# Side-chain changes in a minibinder for a Sphaerobacter PRC-barrel protein

The target was a PRC-barrel domain-containing protein from Sphaerobacter, possibly a single domain of it: MSEHRADIHRGVPVVDSDGRGVGIVAGVREDDFLVHRLEACGIYIPKDAVARVESDRVVLSRGVTDIELERWPREMHWPISAGAGGADDFPS

The starting design was a helical minibinder of 93 residues: SEEEEEILKLLYNYIEEQFKSILRFVEEKGLDNLAKRVKTYKKVQLDGIKDSAEKYNNQPSGNFEVFLRELKEKSRKFLELVREFVKEEIEAQ

In silico complex, binder last:
């Protein structure tokens, strides 16, 4: 039985059931929440896929491999980049 | 290739140093719960970089310079989001 201490909010980091990093909550809807991931499309994760909410993170009940197999809605424009300049801000 | 892996290690190390700086700043303020969140942000970002590099290595063909430029930009944007959330939490104290 998952405990929803209920602070899934924008800015909370998300990890999978093994503690692997998934992304950061970008928005919350009534029954799901949007997670922005570094390399993959944003994904709307159902709230009932949450195993628990800890003080520092949301922990999912599934591993990242299983999450990729789910047909949950994607946000197509993240993380797509047009390849425009701006990379100069990083050293090396 | 080994050269590509070494360049990716530079990016990885750069991100680690940024998080080390953020974490020191948060810890100096005594904000233990925020410090835990910063460590989780670090794990999310570093795992994302590793996953991206793994996907690149598995492609039948790829352009490393384009891949790296895009990864650097995504990494910069992600780190800026982290910095904004940390700043907001500090200001909310």
């Amino acid at each position: 039985m998952s405990e929803h201490r209920a602070d899934i909010h924008r800015g909370v980091p998300v990890v999978d059931s093994d503690g692997r990093g998934v992304g950061i909550v970008a928005g919350v809807r009534e029954d799901d929440f949007l997670v922005h991931r570094l390399e993959a499309c944003g994904i709307y994760i159902p709230k009932d896929a949450v195993a628990r909410v800890e003080s520092d993170r949301v922990v999912l009940s599934r591993g990242v491999t299983d999450i990729e197999l789910e047909r949950w809605p994607r946000e197509m424009h993240w993380p797509i980049s047009a390849g425009a300049g701006g990379a100069d801000d990083f050293p090396s | 290739s080994e050269e590509e892996e070494e360049i990716l290690k530079l990016l990885y190390n750069y991100i680690e140093e940024q998080f080390k700086s953020i974490l020191r700043f948060v810890e100096e303020k005594g904000l233990d719960n925020l410090a835990k969140r910063v460590k989780t942000y670090k794990k999310v970002q570093l795992d994302g970089i590793k996953d991206s590099a793994e996907k690149y290595n598995n492609q039948p063909s790829g352009n490393f310079e384009v891949f790296l430029r895009e990864l650097k930009e995504k990494s910069r944007k992600f780190l800026e989001l982290v910095r904004e959330f940390v700043k907001e939490e500090i200001e909310a104290q």

The site centered on target strands bearing Pro13, Gly21, Gly23 and Ile24, a surface of nonpolar groups and accessible backbone. Around it, target loops supplied the charged Arg10, Arg20, Glu39 and Asp56 and the hydrophobic Leu38, Trp78 and Phe90. The binder laid helix 2 across the strands, while helix 3 brought Phe78 and Phe85 against target Ile24 and helix 1 reached the target's C-terminal tail.

All structures and binding outcomes described here were computational predictions, and none was measured. Each variant was made from the best design so far, called the working design, and compared with it.

## Gln45→Ala

The Gln45→Ala variant was superior to the starting design by the score and became the working design. This helix 2 position only grazed target Leu38 with either side chain, and elsewhere binder Arg37 lost contact with target Asp56. The contacts did not explain the gain, although removing a polar amide from beside a leucine may have lowered the cost of shedding water.

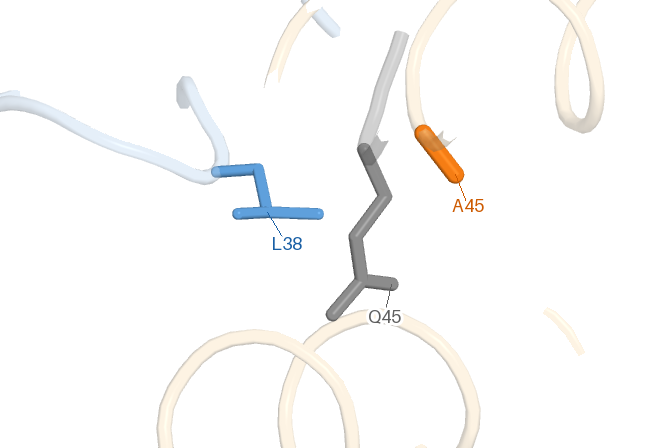
Gln45→Ala beside target Leu38, with the old side chain in gray, the new one in orange and the target in blue. In every panel, a dashed line is a polar contact in that particular model; the description keeps to bonds found in a majority of the models.

## Val44→Ser/Asp51→His

Together, Val44→Ser/Asp51→His left the score about level and were not kept. On helix 2, valine had covered target Gly21 and Gly23, whereas serine reached only Gly21. His51 gave up the aspartate's salt bridge to target Arg20, but replaced a close approach of like charges at target Glu39 with a hydrogen bond and packing. Gains and losses may have offset each other.

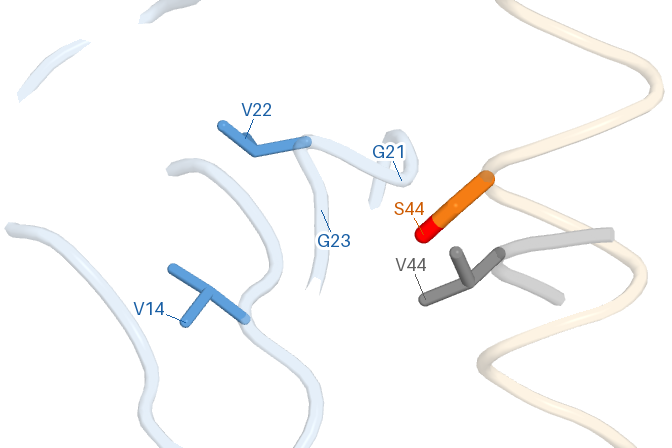
Val44→Ser among target Val14, Gly21, Val22 and Gly23.

## Asn33→Gly

Asn33→Gly was comparable to the working design by the score and was set aside. The asparagine, on helix 2, had only skimmed target Ser55 and Asp56, and glycine made no lasting contact. Binder Lys36 gained a salt bridge to target Asp56. The amide apparently contributed little at this edge of the site.

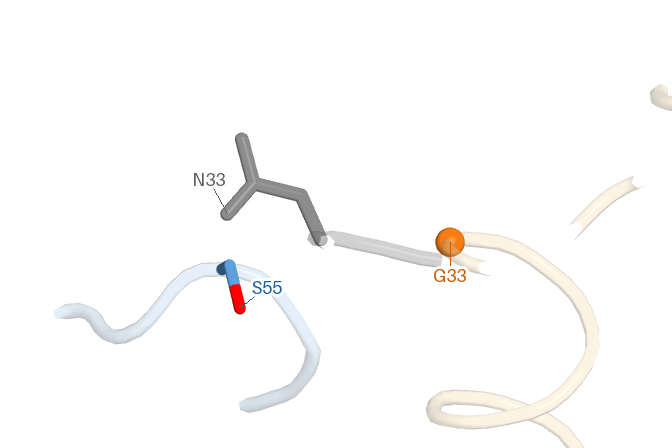
Asn33→Gly near target Ser55.

## Arg37→Asn/Leu71→Met

The pair Arg37→Asn/Leu71→Met proved inferior by the score and was discarded. Position 37 on helix 2 still rested against target Pro13, and position 71 on helix 3 remained at the fringe of target Leu38. Binder Thr40, however, lost its hydrogen bond to target Asp56 and its packing with target Arg57. That loosening may have outweighed new contacts elsewhere, such as binder Lys55 pairing with target Glu68, but neither change was tested alone.

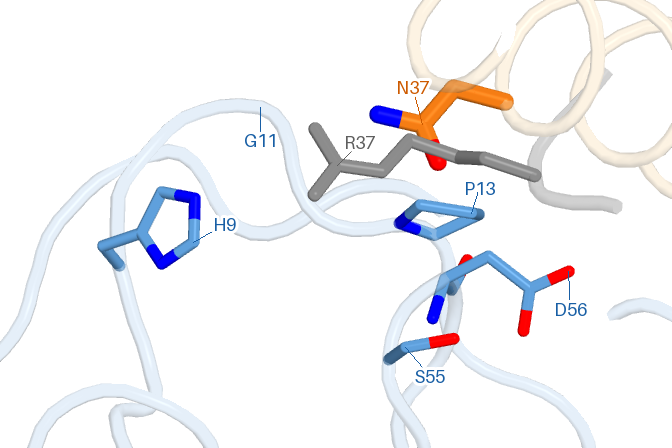
Arg37→Asn with target His9, Gly11, Pro13, Ser55 and Asp56.

## Thr40→Val/Tyr41→Met

With Thr40→Val/Tyr41→Met, the binder was superior by the score, and both changes joined Ala45 in the working design. Each removed a hydrogen bond from helix 2: threonine's to target Asp56 and tyrosine's to the backbone of target Gly11. Val40 lay against target Pro13, Asp56 and Arg57, while Met41 kept the contacts with target Pro13 and Ile24.

Along the same helix, binder Lys43 gained a hydrogen bond to the backbone of target Gly19, and binder Arg37 and Asp47 settled against target Asp56 and Gly21, respectively. A less polar face around the proline plausibly seated the helix better, though this variant could not divide the credit between the changes.

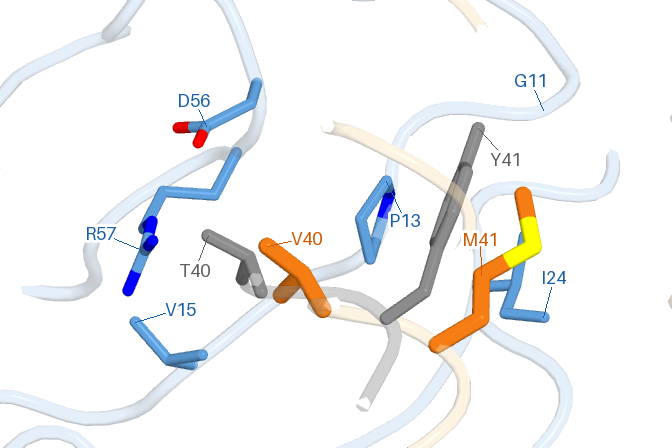
Thr40→Val/Tyr41→Met with target Gly11, Pro13, Val15, Ile24, Asp56 and Arg57.

## Asp51→Glu

Asp51→Glu made no appreciable difference to the score and was not retained. The aspartate on helix 2 had paired with target Arg20 while lying close to the negative charge of target Glu39. The longer glutamate only brushed target Arg20, Gly21 and Val64. An attraction and a repulsion thus disappeared together, perhaps canceling out.

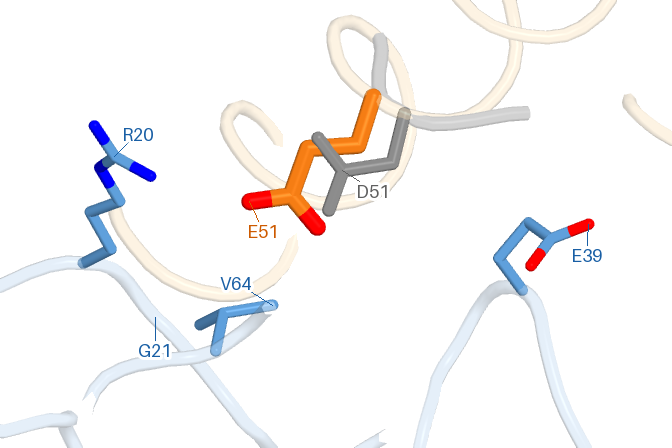
Asp51→Glu near target Arg20, Gly21, Glu39 and Val64.

## Asp51→Ile/Leu71→His

By the score, Asp51→Ile/Leu71→His was on a par with the working design, which stayed in place. Isoleucine exchanged the aspartate's charge interactions for packing against target Arg20 and Val64, while His71 lost the leucine's marginal contact with target Leu38. Binder Lys55 also lost a salt bridge to target Glu39. Position 51 did not appear to need a charge.

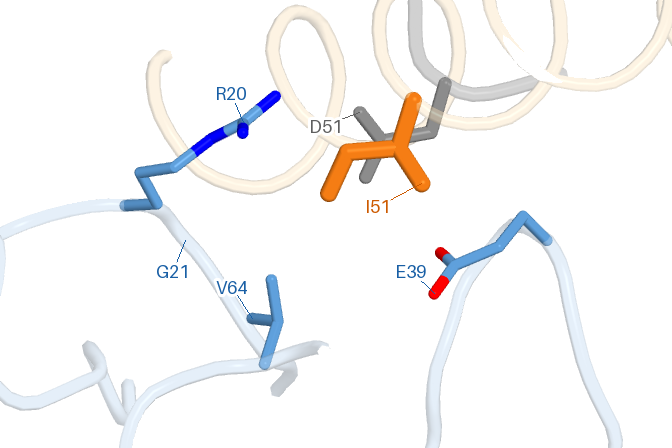
Asp51→Ile with target Arg20, Gly21, Glu39 and Val64.

## Lys36→Glu

The charge reversal Lys36→Glu scored much like the working design and was not adopted. Lysine had leaned from helix 2 against target Asp56, and glutamate placed a second negative charge near that residue. The expected repulsion did not show in the outcome, possibly because water screened it at the rim of the interface.

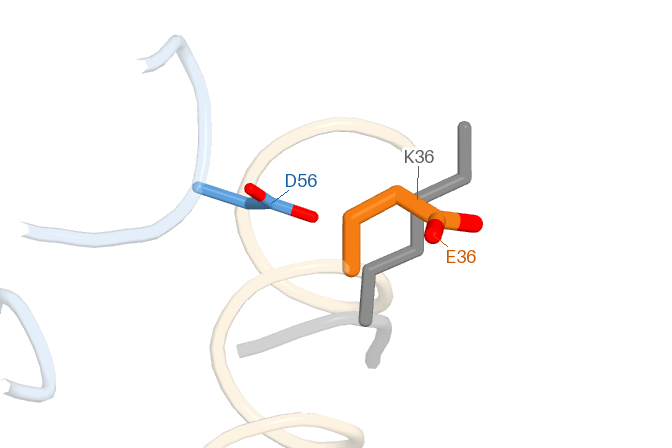
Lys36→Glu beside target Asp56.

## Phe85→Leu

Phe85→Leu was neither superior nor inferior by the score, so phenylalanine stayed. From helix 3, both side chains nestled against target Arg10, Gly11 and Ile24, and in the variant binder Lys74 also met target Glu39. A smaller aliphatic group seemed able to cover this patch about as well as a ring.

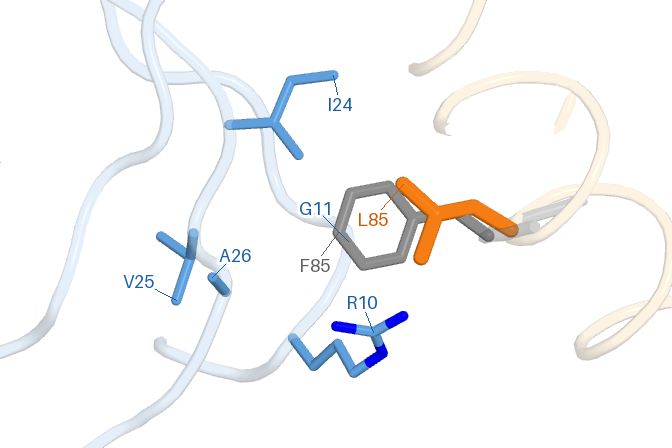
Phe85→Leu with target Arg10, Gly11, Ile24, Val25 and Ala26.

## Leu10→Glu

The score was essentially unmoved by Leu10→Glu, and the change was dropped. Neither residue at this helix 1 position made a persistent contact with the target, which probably explained the tolerance for a new charge. The result said little about the stability of the binder's own fold.

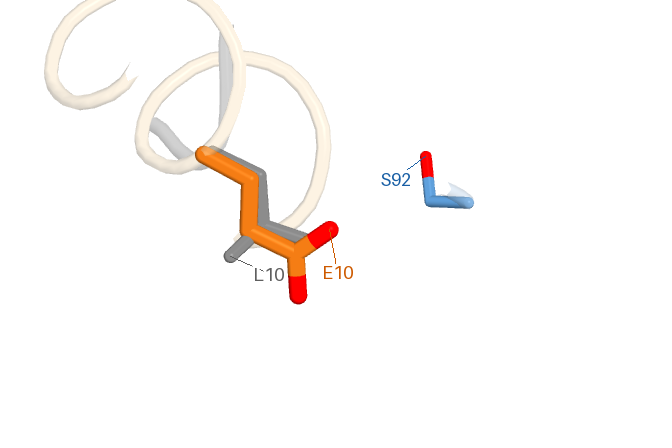
Leu10→Glu shown with target Ser92.

## Lys74→Met/Phe85→Leu

Combining Lys74→Met/Phe85→Leu gave a roughly equivalent score and left the working design as it was. On helix 3, Lys74 had lain along target Leu38, Pro79 and Ile80. Methionine kept those neighbors and added target Glu39, while Leu85 again preserved the phenylalanine's contacts. The lysine may therefore have served mainly through its hydrocarbon stem, which methionine resembles.

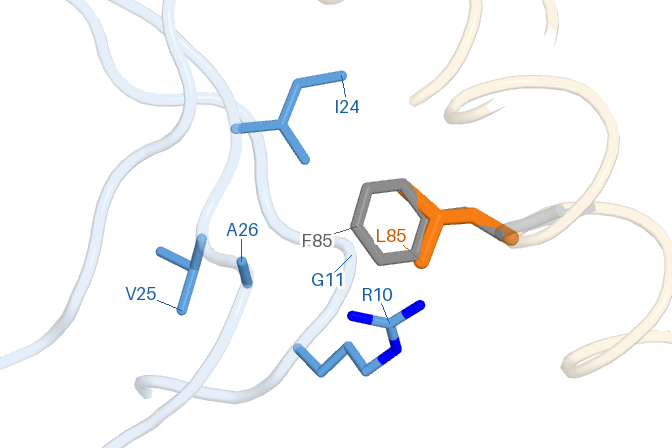
Phe85→Leu in the paired variant, with target Arg10, Gly11, Ile24, Val25 and Ala26.

## Ser75→Met

Ser75→Met was inferior by the score and was rejected. The small serine on helix 3 had scarcely reached target Leu38. Methionine pressed against target Leu38 and Phe90, but binder Ile49 lost its own contact with that leucine. The added bulk may have disturbed an existing fit, even as it made new hydrophobic contacts.

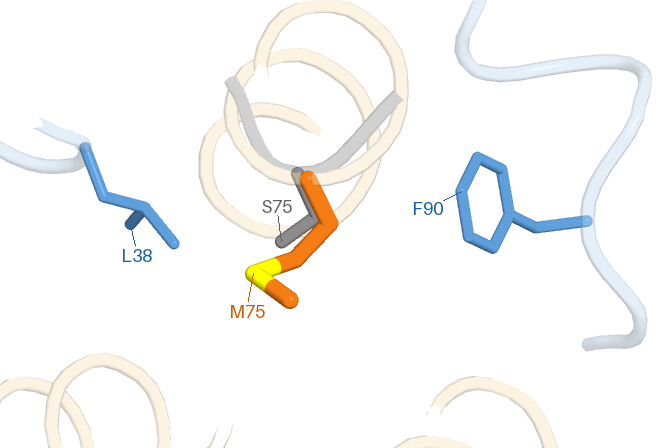
Ser75→Met with target Leu38 and Phe90.

## Lys74→Leu

Lys74→Leu roughly tied with the working design by the score and was not carried forward. The branched side chain left target Leu38, Pro79 and Ile80 for target Glu39, Ala40 and Trp78. Binder Phe78 also gained contact with that tryptophan, while binder Ile49 again parted from target Leu38. Losing the Ile49 contact was thus not always costly, perhaps because other packing could compensate.

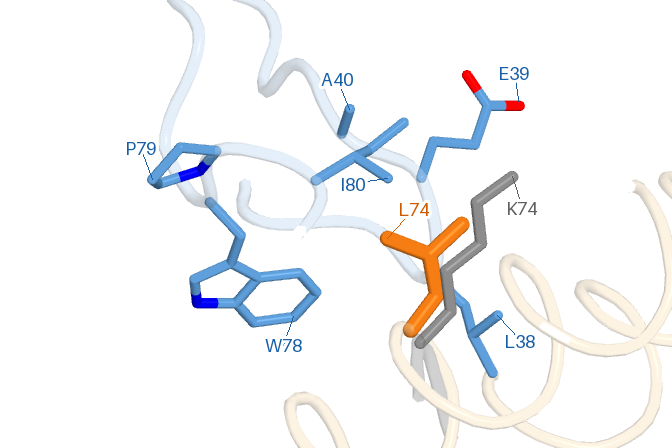
Lys74→Leu among target Leu38, Glu39, Ala40, Trp78, Pro79 and Ile80.

## Tyr14→Phe

Removing a hydroxyl through Tyr14→Phe had little effect on the score, and tyrosine was retained. It had reached from helix 1 to target Phe90 and Pro91, whereas phenylalanine held no consistent contact. This suggested that the meeting with the target's tail added little to predicted binding.

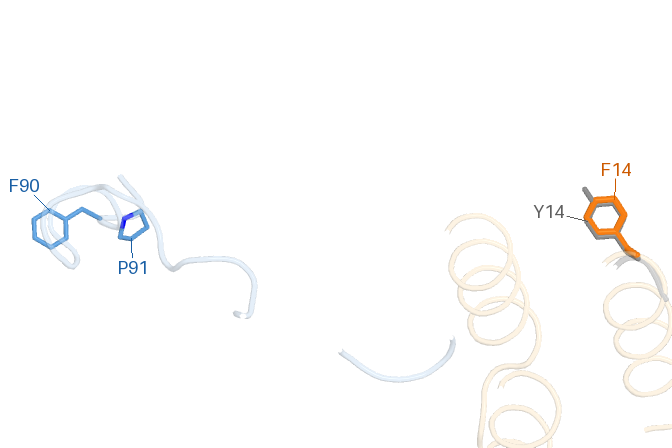
Tyr14→Phe near target Phe90 and Pro91.

## Phe85→Tyr

Phe85→Tyr came out about even by the score and was not kept. The ring stayed against target Arg10, Gly11 and Ile24, and the tyrosine formed a hydrogen bond to the backbone of target Val25. Because polar groups give up bonds to water on entering an interface, the new bond may only have repaid that cost.

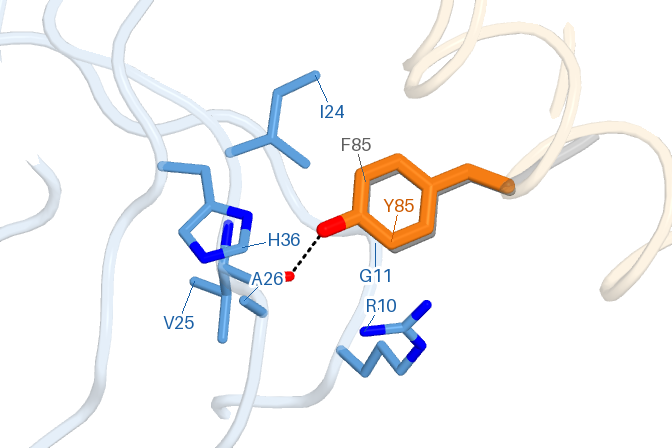
Phe85→Tyr with target Arg10, Gly11, Ile24, Val25, Ala26 and His36.

## Glu73→Asp/Lys74→His

The adjacent changes Glu73→Asp/Lys74→His scored similarly to the working design and did not replace it. Shortening residue 73 on helix 3 removed a faint contact with target Ile80. His74 kept target Leu38 and Pro79, left Ile80 and hydrogen-bonded to target Glu39, which lost its salt bridge with binder Lys55. The glutamate seemed to have traded one polar partner for another.

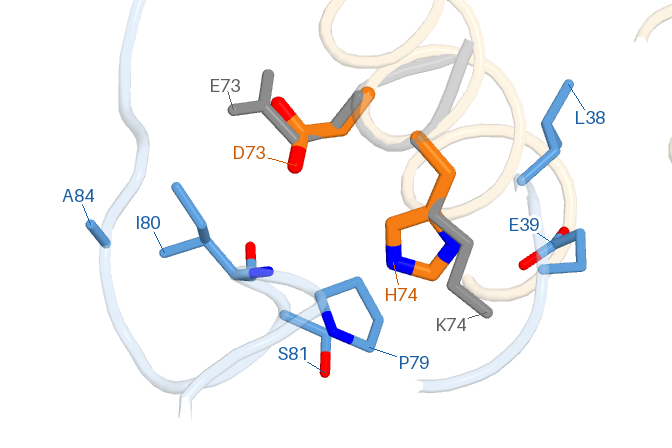
Glu73→Asp/Lys74→His with target Leu38, Glu39, Pro79, Ile80, Ser81 and Ala84.

## Leu10→Glu/Met41→Tyr

Leu10→Glu/Met41→Tyr was also level by the score, and neither change was adopted. Glu10 again held no lasting target contact. The restored tyrosine lay against target Pro13 and Ile24 and recovered its hydrogen bond to the backbone of target Gly11. Meanwhile, binder Arg37, Lys43 and Leu81 lost their respective contacts with target Asp56, Gly19 and His36.

Since Leu10→Glu alone had been neutral, tyrosine and methionine appeared about equally suitable at position 41. That pointed to Val40 as the likelier source of the earlier gain, although Thr40→Val was never made by itself.

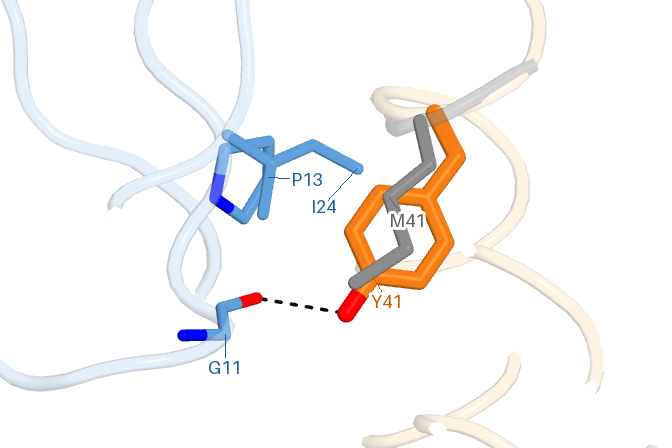
Met41→Tyr with target Gly11, Pro13 and Ile24.

## Tyr14→Trp

Enlarging the ring through Tyr14→Trp brought no clear shift in the score, and the working design stood. Tryptophan did not maintain the tyrosine's contacts with target Phe90 and Pro91, and binder Glu84 lost a salt bridge to target Arg10. As with phenylalanine, the tail contacts from this position seemed dispensable.

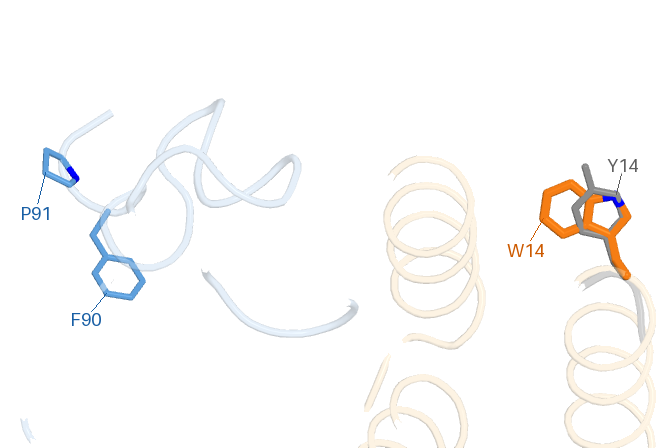
Tyr14→Trp near target Phe90 and Pro91.

## Ala45→Glu/Ser75→Asn

By the score, Ala45→Glu/Ser75→Asn was inferior, and the pair was discarded. Both positions made only glancing contact with target Leu38 before and after, and binder Ser52 gained a hydrogen bond to target Glu39, so the contacts offered no clear cause. Larger polar groups may have been hard to accommodate beside the leucine. That reading agreed with the earlier preference for small residues at both positions, but neither change could be blamed individually.

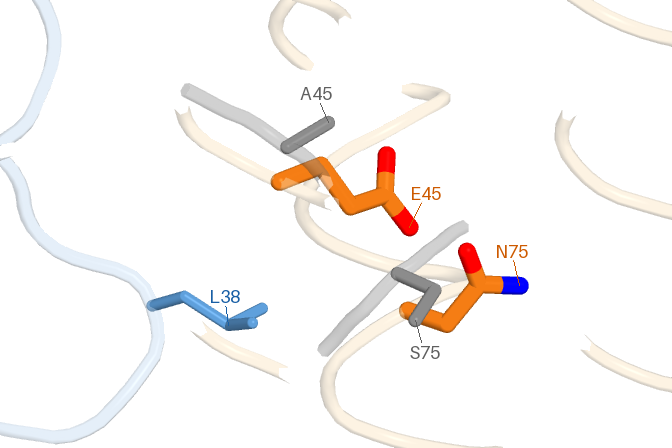
Ala45→Glu/Ser75→Asn around target Leu38.

## The resulting design: Thr40→Val/Tyr41→Met/Gln45→Ala

The best design overall carried Thr40→Val/Tyr41→Met/Gln45→Ala, all on helix 2. It was superior to the starting design by the score, and its interface was predicted with confidence.

Its sequence was: SEEEEEILKLLYNYIEEQFKSILRFVEEKGLDNLAKRVKVMKKVALDGIKDSAEKYNNQPSGNFEVFLRELKEKSRKFLELVREFVKEEIEAQ

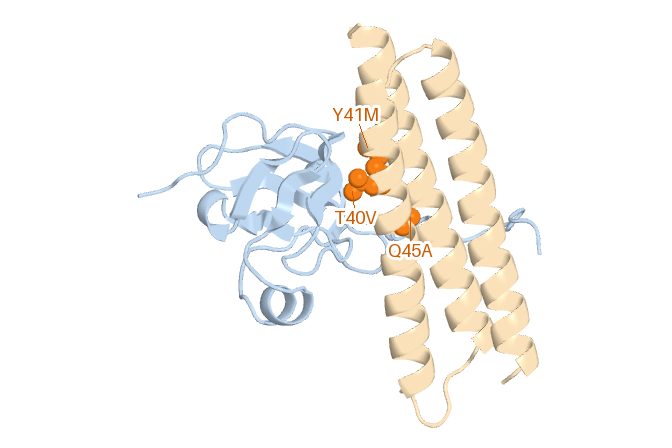
The whole final complex, with the target in pale blue, the binder in pale orange and the changed side chains Val40, Met41 and Ala45 as orange spheres.

## What the predictions favored for this target

The predictions favored a largely nonpolar helix face over the target strands, with binder Val40 on target Pro13, methionine or tyrosine at position 41 spanning target Pro13 and Ile24, and binder Val44 over target Gly21 and Gly23. Helix 3 extended this cover through Phe78 and Leu81, which were never varied, and position 85, where phenylalanine, leucine and tyrosine served alike. Binder position 74 accepted lysine, methionine, leucine or histidine against the neighboring target loops.

Polar contacts bordered this center. Binder Lys43 and Asp47 bonded to target backbone, binder Lys55 paired with target Glu39, and binder Glu84 and Glu88 paired with target Arg10, though none was tested directly. Binder positions 10, 14, 33, 36 and 51 tolerated the substitutions tried without any predicted gain.

Beside target Leu38, the predictions favored small side chains, namely alanine at binder position 45 and serine at 75. They argued against bulkier residues there, whether polar or hydrophobic, and against the combination Arg37→Asn/Leu71→Met. Overall, they favored leaving room around that leucine and covering the central proline with nonpolar groups over adding isolated hydrogen bonds.